The starting design was a 93-residue helical minibinder, modelled against an AMP-binding enzyme C-terminal domain-containing protein from Micrococcales. It sat with its first two helices laid across the target's surface.

Target sequence, possibly one domain of the protein: MRVVNIYPAQVEQQIAALEAAAAVAVIGVEDARWGEVPRAVILVREGHELPQDQVLRHLDCKLARDKVPKSVVFVQSVPRTASGKIRKPDLRRQSA

Starting binder: MKLSEERKFEFEFLKDIIEYVKEGKDLGVGKSELIINLYLMIKGLRDYKVDEKLADKFEKIYKELSKVPDDEIVKVAAKIHKELKKLEKKYIN

Folding the sequences together gives this model.
């Protein structure tokens, strides 16, 4: 049986290399069958466009196929804790 | 001929996405999952030379999926499911 692998740092690094990506977080989303599946949450830089297929092609070019996240969502804001960290649980609720 | 474990995983995962879309939850997320995972399955069928004709059929559906609004993806998911049954019959049964 294959377990879905999550590579947050590698995926975040590749997406952050896109000029149009102001912020990125790769989160694990619960799945009844597969445990956790990776989702990339992207804040698009103001004045830029970033279509999902551009993200997909970039990741396909840079990463092995099993490292590509299973979904990509675009958000208008990225919630942060008092320490400045991205609040990943809030992102899961927003993108679920 | 049997599919590799990686191709079987891609098949099973895509089936689960279709069930998710049928539930009518967040269809924006559902569309994203369909697009990404259908793309990867098409590449797998081509890159490992499994079935170019079936990959062509999936690619036509992929292009349609890219154009429809989120609330119309259930019909496209049904087309994907139909082609997945052919893949299952040919390579898994």
């Amino acid at each position: 049986m294959r377990v879905v692998n999550i590579y947050p740092a590698q995926v975040e690094q590749q997406i952050a290399a896109l000029e149009a990506a102001a912020a990125v977080a790769v989160i694990g989303v619960e799945d009844a069958r597969w445990g956790e599946v990776p989702r990339a949450v992207i804040l698009v830089r103001e004045g830029h466009e970033l279509p999902q297929d551009q993200v997909l092609r970039h990741l396909d070019c840079k990463l092995a196929r099993d490292k590509v996240p299973k979904s990509v969502v675009f958000v208008q804001s990225v919630p942060r804790t008092a320490s400045g960290k991205i609040r990943k649980p809030d992102l899961r609720r927003q993108s679920a | 001929m049997k599919l590799s474990e990686e191709r079987k995983f891609e098949f099973e995962f895509l089936k689960d996405i279709i069930e998710y879309v049928k539930e009518g939850k967040d269809l924006g997320v559902g569309k994203s999952e369909l697009i990404i995972n259908l793309y990867l399955m098409i590449k797998g069928l081509r890159d490992y030379k499994v079935d170019e004709k079936l990959a062509d059929k999936f690619e036509k559906i992929y292009k349609e999926l890219s154009k429809v609004p989120d609330d119309e993806i259930v019909k496209v998911a049904a087309k994907i499911h139909k082609e997945l049954k052919k893949l299952e019959k040919k390579y898994i049964n």

Binder helix 1 set Phe9 and Phe13 against target Trp34, while its acidic side chains paired with target Arg33 and Arg65. Helix 2 hydrogen-bonded to the backbone of target Lys70 and Val72 and leaned on the target helix carrying Gln52, Leu56 and Asp60. All structures here were computed, and each verdict on binding came from scoring a predicted interface, with nothing measured.

## Variant 1: positions 13 and 35

With p.Phe13Lys and p.Ile35His in the binder, predicted binding was weaker than for the starting design, which remained the running best. Phe13 had rested against target Trp34, Val37 and Lys70. Lysine kept only Trp34 of these and added a salt bridge to target Asp31, while His35 on helix 2 gained a hydrogen bond to target Gln52. The new polar links may not have repaid the lost packing.

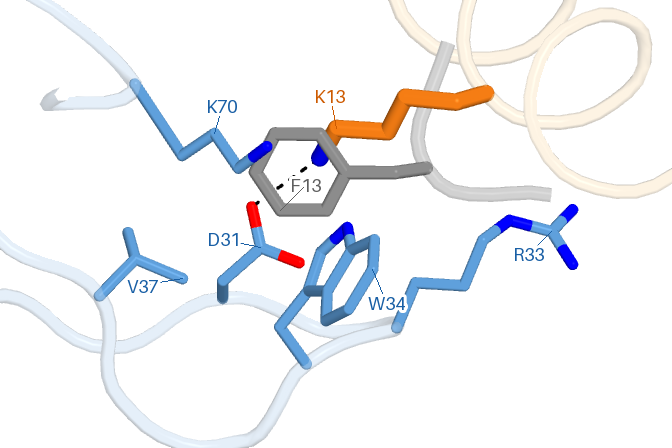
The p.Phe13Lys change, with the old side chain gray, the new one orange, and target residues including Asp31, Trp34 and Val37 blue. In every panel, a dashed line is a polar contact in that particular model; some don't hold up in repeat predictions, and the text doesn't count them.

## Variant 2: positions 6 and 20

The helix 1 changes p.Glu6His and p.Tyr20Met left predicted binding about the same and were not kept. Histidine gave up the salt bridge from Glu6 to target Arg65, perhaps cheaply because binder Glu10 also paired with that arginine. Neither residue at position 20 consistently reached the target.

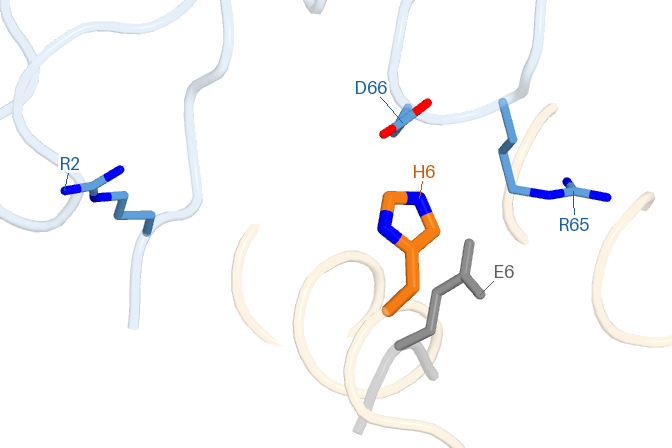
The p.Glu6His change beside target Arg2, Arg65 and Asp66.

## Variant 3: positions 26 and 40

Combining p.Asp26Val and p.Leu40Ile gave a variant that scored about level with the start, so it was set aside. Position 26 lay in a loop at the edge of the interface. On helix 2, Leu40 had contacted target Val68 and made a backbone hydrogen bond to target Arg65, whereas isoleucine simply lay against Arg65. Another aliphatic side chain seemed tolerable here.

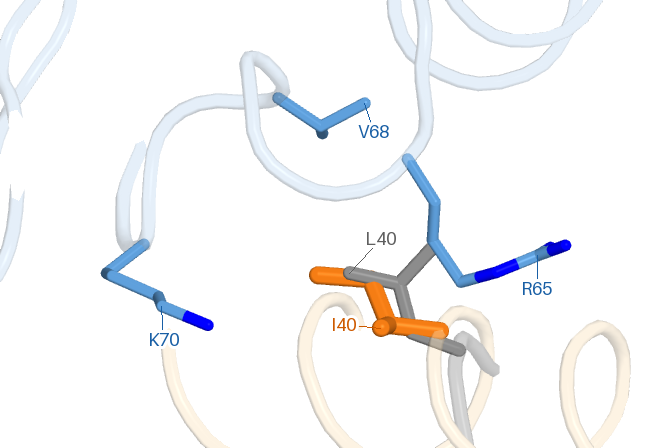
The p.Leu40Ile change with target Arg65, Val68 and Lys70.

## Variant 4: positions 20 and 36

With p.Tyr20Gly and p.Ile36Thr, predicted binding was stronger, and this variant became the running best. On helix 2, Ile36 had nestled among target Gln52, Leu56 and Lys70 through Val72. The smaller threonine kept Leu56 and Lys70 and hydrogen-bonded to Gln52, while binder Tyr62 on helix 3 gained a hydrogen bond to target Asp53.

A hydroxyl plausibly suited this partly polar patch. Position 20 still had no stable target contact, but its contribution was not separated out.

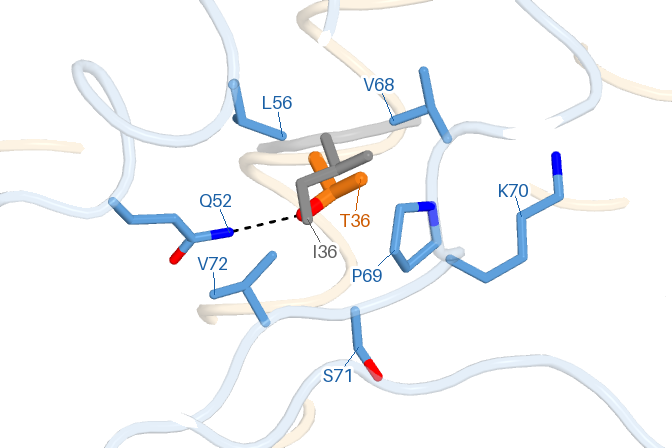
The p.Ile36Thr change among target Gln52, Leu56, Lys70 and Val72.

## Variant 5: positions 40 and 43

The variant carrying p.Leu40Glu and p.Lys43Ser scored far below the running best and was dropped. It could not be placed reliably on the target, leaving only the old contacts as clues. Leu40 had lain against target Val68, and Lys43 had formed a salt bridge with target Asp60. Putting a charge on a hydrophobic contact while removing a nearby ion pair probably undermined this stretch of helix 2.

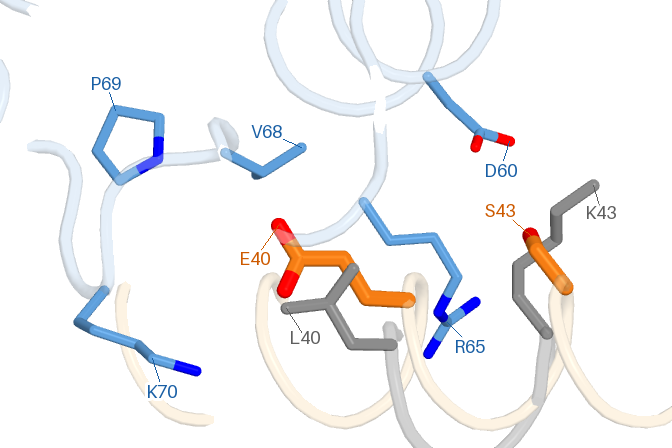
The p.Leu40Glu and p.Lys43Ser changes laid onto the earlier pose, near target Asp60, Arg65 and Val68.

## Variant 6: positions 33 and 35

After p.Glu33Leu and p.Ile35Leu on helix 2, the design was expected to be a weaker binder and went no further. In the running best, Glu33 formed a salt bridge with target Arg39, which leucine replaced with a contact to target Ser71. Leu35 only grazed target Gln52, where isoleucine had packed. Either loss could have mattered.

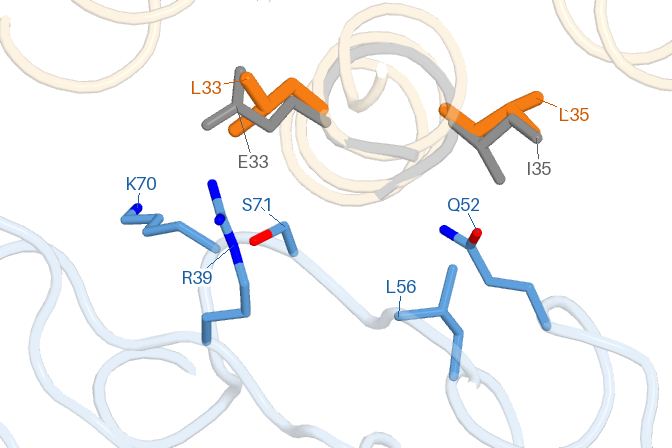
The p.Glu33Leu and p.Ile35Leu changes with target Arg39, Gln52 and Ser71.

## Variant 7: positions 12 and 13

Together, p.Glu12Thr and p.Phe13Trp made predicted binding weaker, and neither was kept. Tryptophan preserved the phenylalanine's contacts and also reached target Asp31. Threonine stayed against target Arg33 and Trp34 but could not reproduce Glu12's salt bridge to that arginine. The missing charge was a plausible cause, although the larger ring may also have fitted poorly.

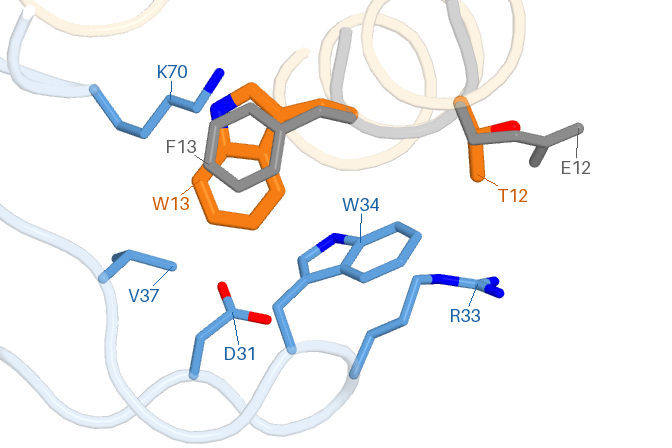
The p.Phe13Trp and p.Glu12Thr changes around target Asp31, Arg33 and Trp34.

## Variant 8: positions 9 and 37

Predicted binding hardly moved with p.Phe9Ile and p.Asn37Asp, so the running best stood. Position 9 traded target Val4, Trp34 and Lys70 for target Met1. Aspartate at 37 lost the asparagine's hydrogen bond to the backbone of target Lys70. The contacts did not explain why these losses cost so little.

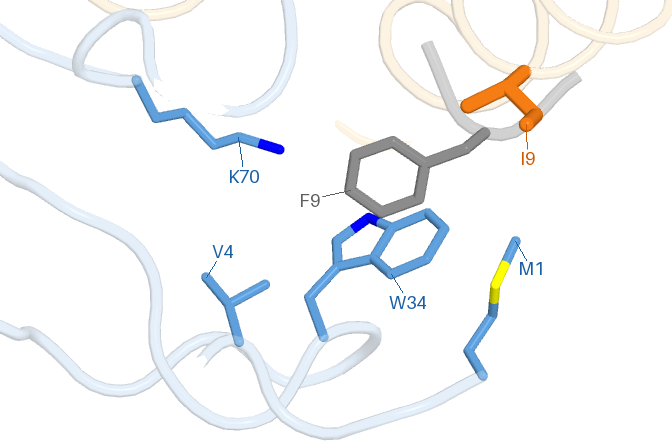
The p.Phe9Ile change with target Met1, Val4, Trp34 and Lys70.

## Variant 9: positions 13 and 35

The pairing of p.Phe13Arg and p.Ile35Val scored below the running best and was discarded. Arginine formed a salt bridge with target Asp31 but gave up the packing against target Trp34, Val37 and Lys70. Valine, like isoleucine, still met target Gln52. As with lysine earlier, a positive charge at position 13 appeared a poor exchange for hydrophobic contact.

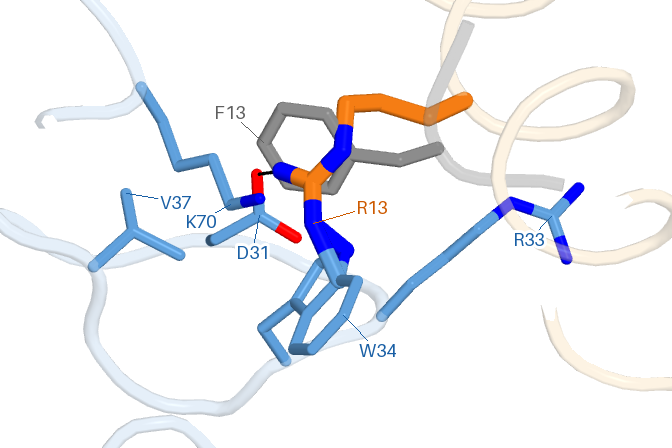
The p.Phe13Arg change near target Asp31, Trp34 and Val37.

## Variant 10: positions 28 and 29

The pairing of p.Gly28Thr and p.Val29Ile scored above the running best and replaced it. Near the start of helix 2, Val29 had only brushed target Arg39 and Ser95, whereas the longer isoleucine settled against Arg39. An arginine's carbon stem can offer useful nonpolar surface. Position 28 had no lasting target contact before or after, though replacing a flexible glycine may have steadied the helix.

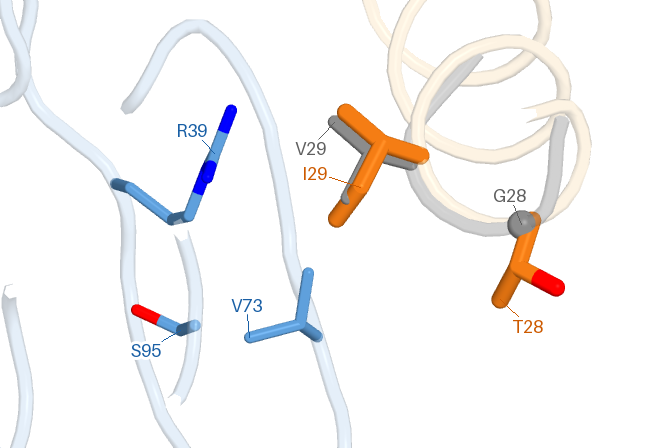
The p.Val29Ile and p.Gly28Thr changes with target Arg39, Val73 and Ser95.

## Variant 11: positions 6 and 13

After p.Glu6Asp and p.Phe13Ile, the design was expected to be a stronger binder, and both changes were carried forward. Glu6 had by now only skimmed target Asp66, but the shorter aspartate made a salt bridge to target Arg2. Ile13 kept target Trp34 while releasing target Val37 and Lys70, and binder Ile17 picked up that lysine. The gain may have come from the new ion pair, the rearranged packing or both.

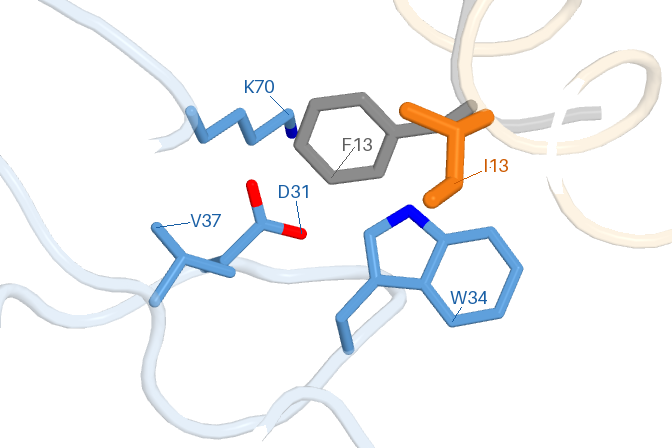
The p.Phe13Ile change beside target Trp34, Val37 and Lys70.

## Variant 12: positions 12 and 33

With p.Glu12Arg and p.Glu33Ala, predicted binding was far weaker, and the running best was unchanged. Glu12 had paired with target Arg33, and Glu33 at this stage with target Lys70. Arg12 retained only the contact with target Trp34, and Ala33 scarcely reached the target. Losing a salt bridge on each helix, and bringing a like charge toward target Arg33, probably accounted for the drop.

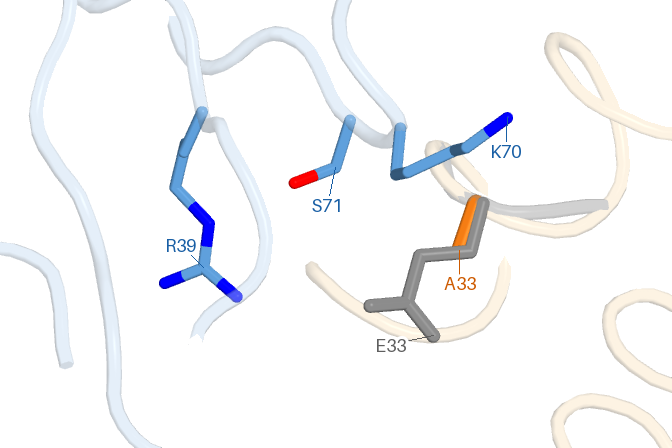
The p.Glu33Ala change with target Arg39, Lys70 and Ser71.

## Variant 13: positions 9 and 29

Introducing p.Phe9Lys and p.Ile29Val gave weaker predicted binding, so neither stayed. Phe9 had lain against target Arg2 and Trp34. Lysine kept only the tryptophan, and binder Asp6 lost its salt bridge to Arg2, suggesting that a positive charge was unwelcome there. Val29 still met target Arg39, but this reversal of an earlier change may also have contributed.

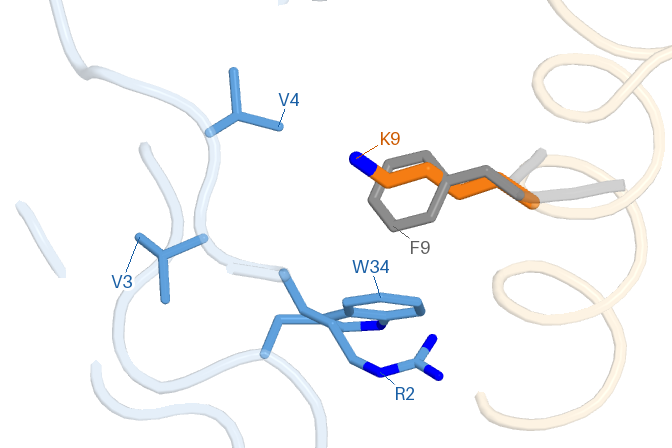
The p.Phe9Lys change near target Arg2, Val4 and Trp34.

## Variant 14: positions 6 and 39

A variant with p.Asp6Asn and p.Tyr39Trp roughly tied with the running best and was not adopted. Neutral asparagine lost the salt bridge to target Arg2. On helix 2, tryptophan still covered target Leu56 and Asp60, but lacked the tyrosine's hydrogen bond to Asp60 and its contact with target Arg57. Those interactions were apparently dispensable in this combination.

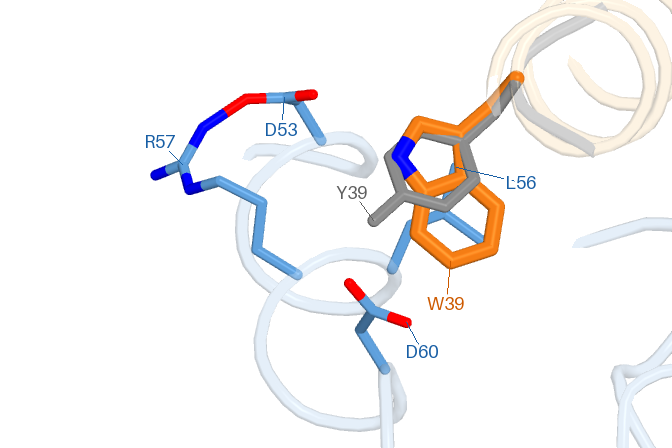
The p.Tyr39Trp change with target Leu56, Arg57 and Asp60.

## Variant 15: positions 10 and 37

The changes p.Glu10Phe and p.Asn37Ile produced a much weaker predicted binder, which was dropped. No dependable bound arrangement emerged. Glu10 had paired with target Arg65, and Asn37 had hydrogen-bonded to the backbone of target Lys70, roles that hydrophobic side chains cannot fill. Since variant 8 had tolerated losing that hydrogen bond, suspicion fell more on position 10, though isoleucine might have fitted badly at 37.

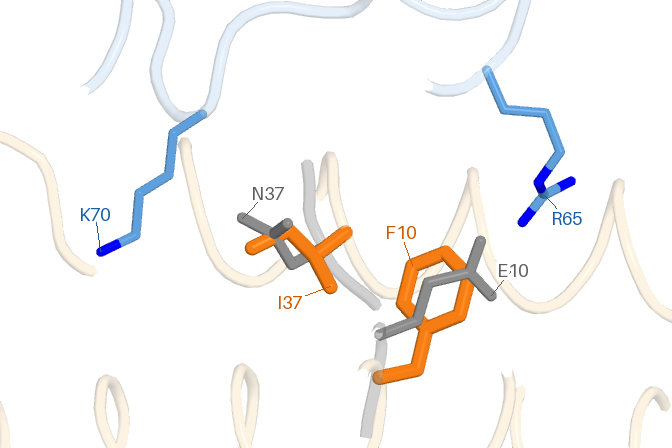
The p.Glu10Phe and p.Asn37Ile changes laid onto the earlier pose, beside target Arg65 and Lys70.

## Variant 16: positions 32 and 48

With p.Ser32Phe and p.Tyr48Ile on helix 2, the design scored far below the running best and was rejected. Ser32 had hydrogen-bonded to target Gln52 and the backbone of target Val72. The binder now sat differently, with Phe32 against a target patch including Ala23, Val24, Val41 and Leu91. The ring was probably too bulky for the serine's site. Position 48 lost only a glancing contact with target Arg65.

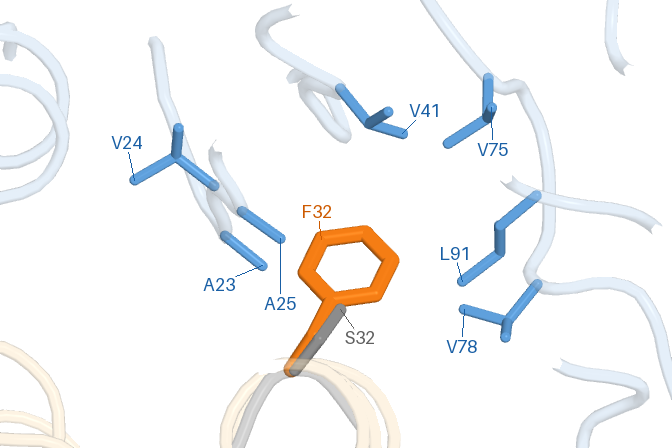
The p.Ser32Phe change, with the old binder laid onto the new pose, near target Ala23, Val24, Val41 and Leu91.

## Variant 17: positions 32 and 44

Under p.Ser32Leu and p.Gly44Asp, predicted binding was far weaker, and the running best held. The modelled placement was too uncertain to reveal new contacts. Leucine could not supply the serine's side-chain hydrogen bonds and may have crowded the site. Aspartate added bulk and charge where Gly44 had just grazed target Arg65, so it could also have been responsible.

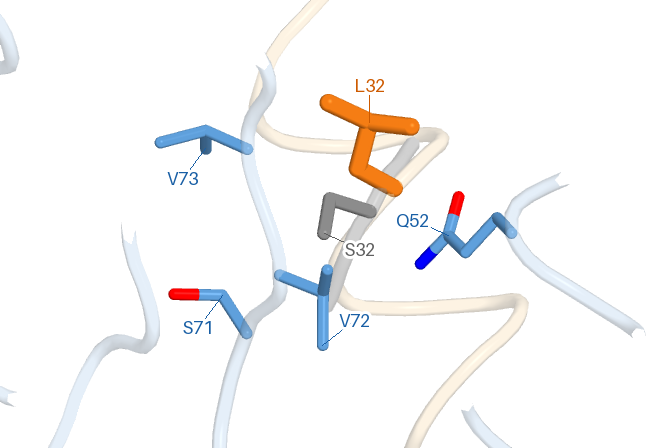
The p.Ser32Leu change with target Gln52, Ser71 and Val72.

## The final design and what the predictions favored

The best design overall was variant 11, which scored far above the start. It carried p.Glu6Asp, p.Phe13Ile, p.Tyr20Gly, p.Gly28Thr, p.Val29Ile and p.Ile36Thr, and its interface was predicted with confidence.

Final binder: MKLSEDRKFEFEILKDIIEGVKEGKDLTIGKSELITNLYLMIKGLRDYKVDEKLADKFEKIYKELSKVPDDEIVKVAAKIHKELKKLEKKYIN

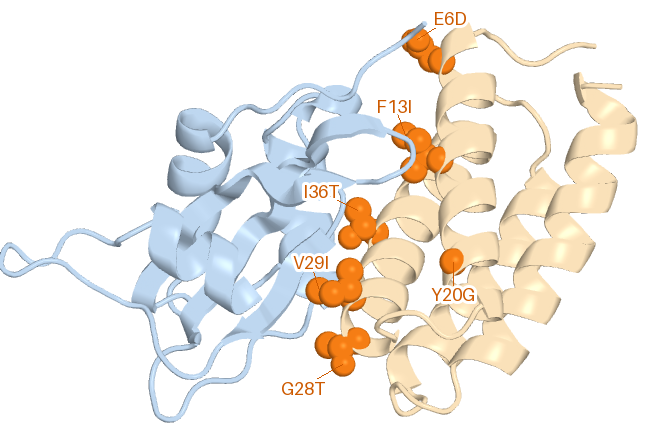
The final complex, with the target pale blue, the binder pale orange, and side chains that differ from the start as orange spheres.

The predictions favored a binder that met this target's charges with opposite ones: Glu10 for target Arg65, Glu12 for target Arg33, Glu33 for target Lys70 or Arg39, and Lys43 for target Asp60. They also favored hydrophobic side chains at binder positions 9 and 13 near target Trp34, at 29 near target Arg39, and at 40 near target Val68. Beside target Gln52, the small hydroxyl-bearing binder residues Ser32 and Thr36 fared best, while binder position 39 accepted tyrosine or tryptophan and position 6 was forgiving.

Because changes came in pairs, these preferences remained inferences. On the binder, the predictions argued against positive charge at 9, 12 or 13, an acid at 40, bulk at 32, and removing the charged side chains at 10, 12, 33 and 43.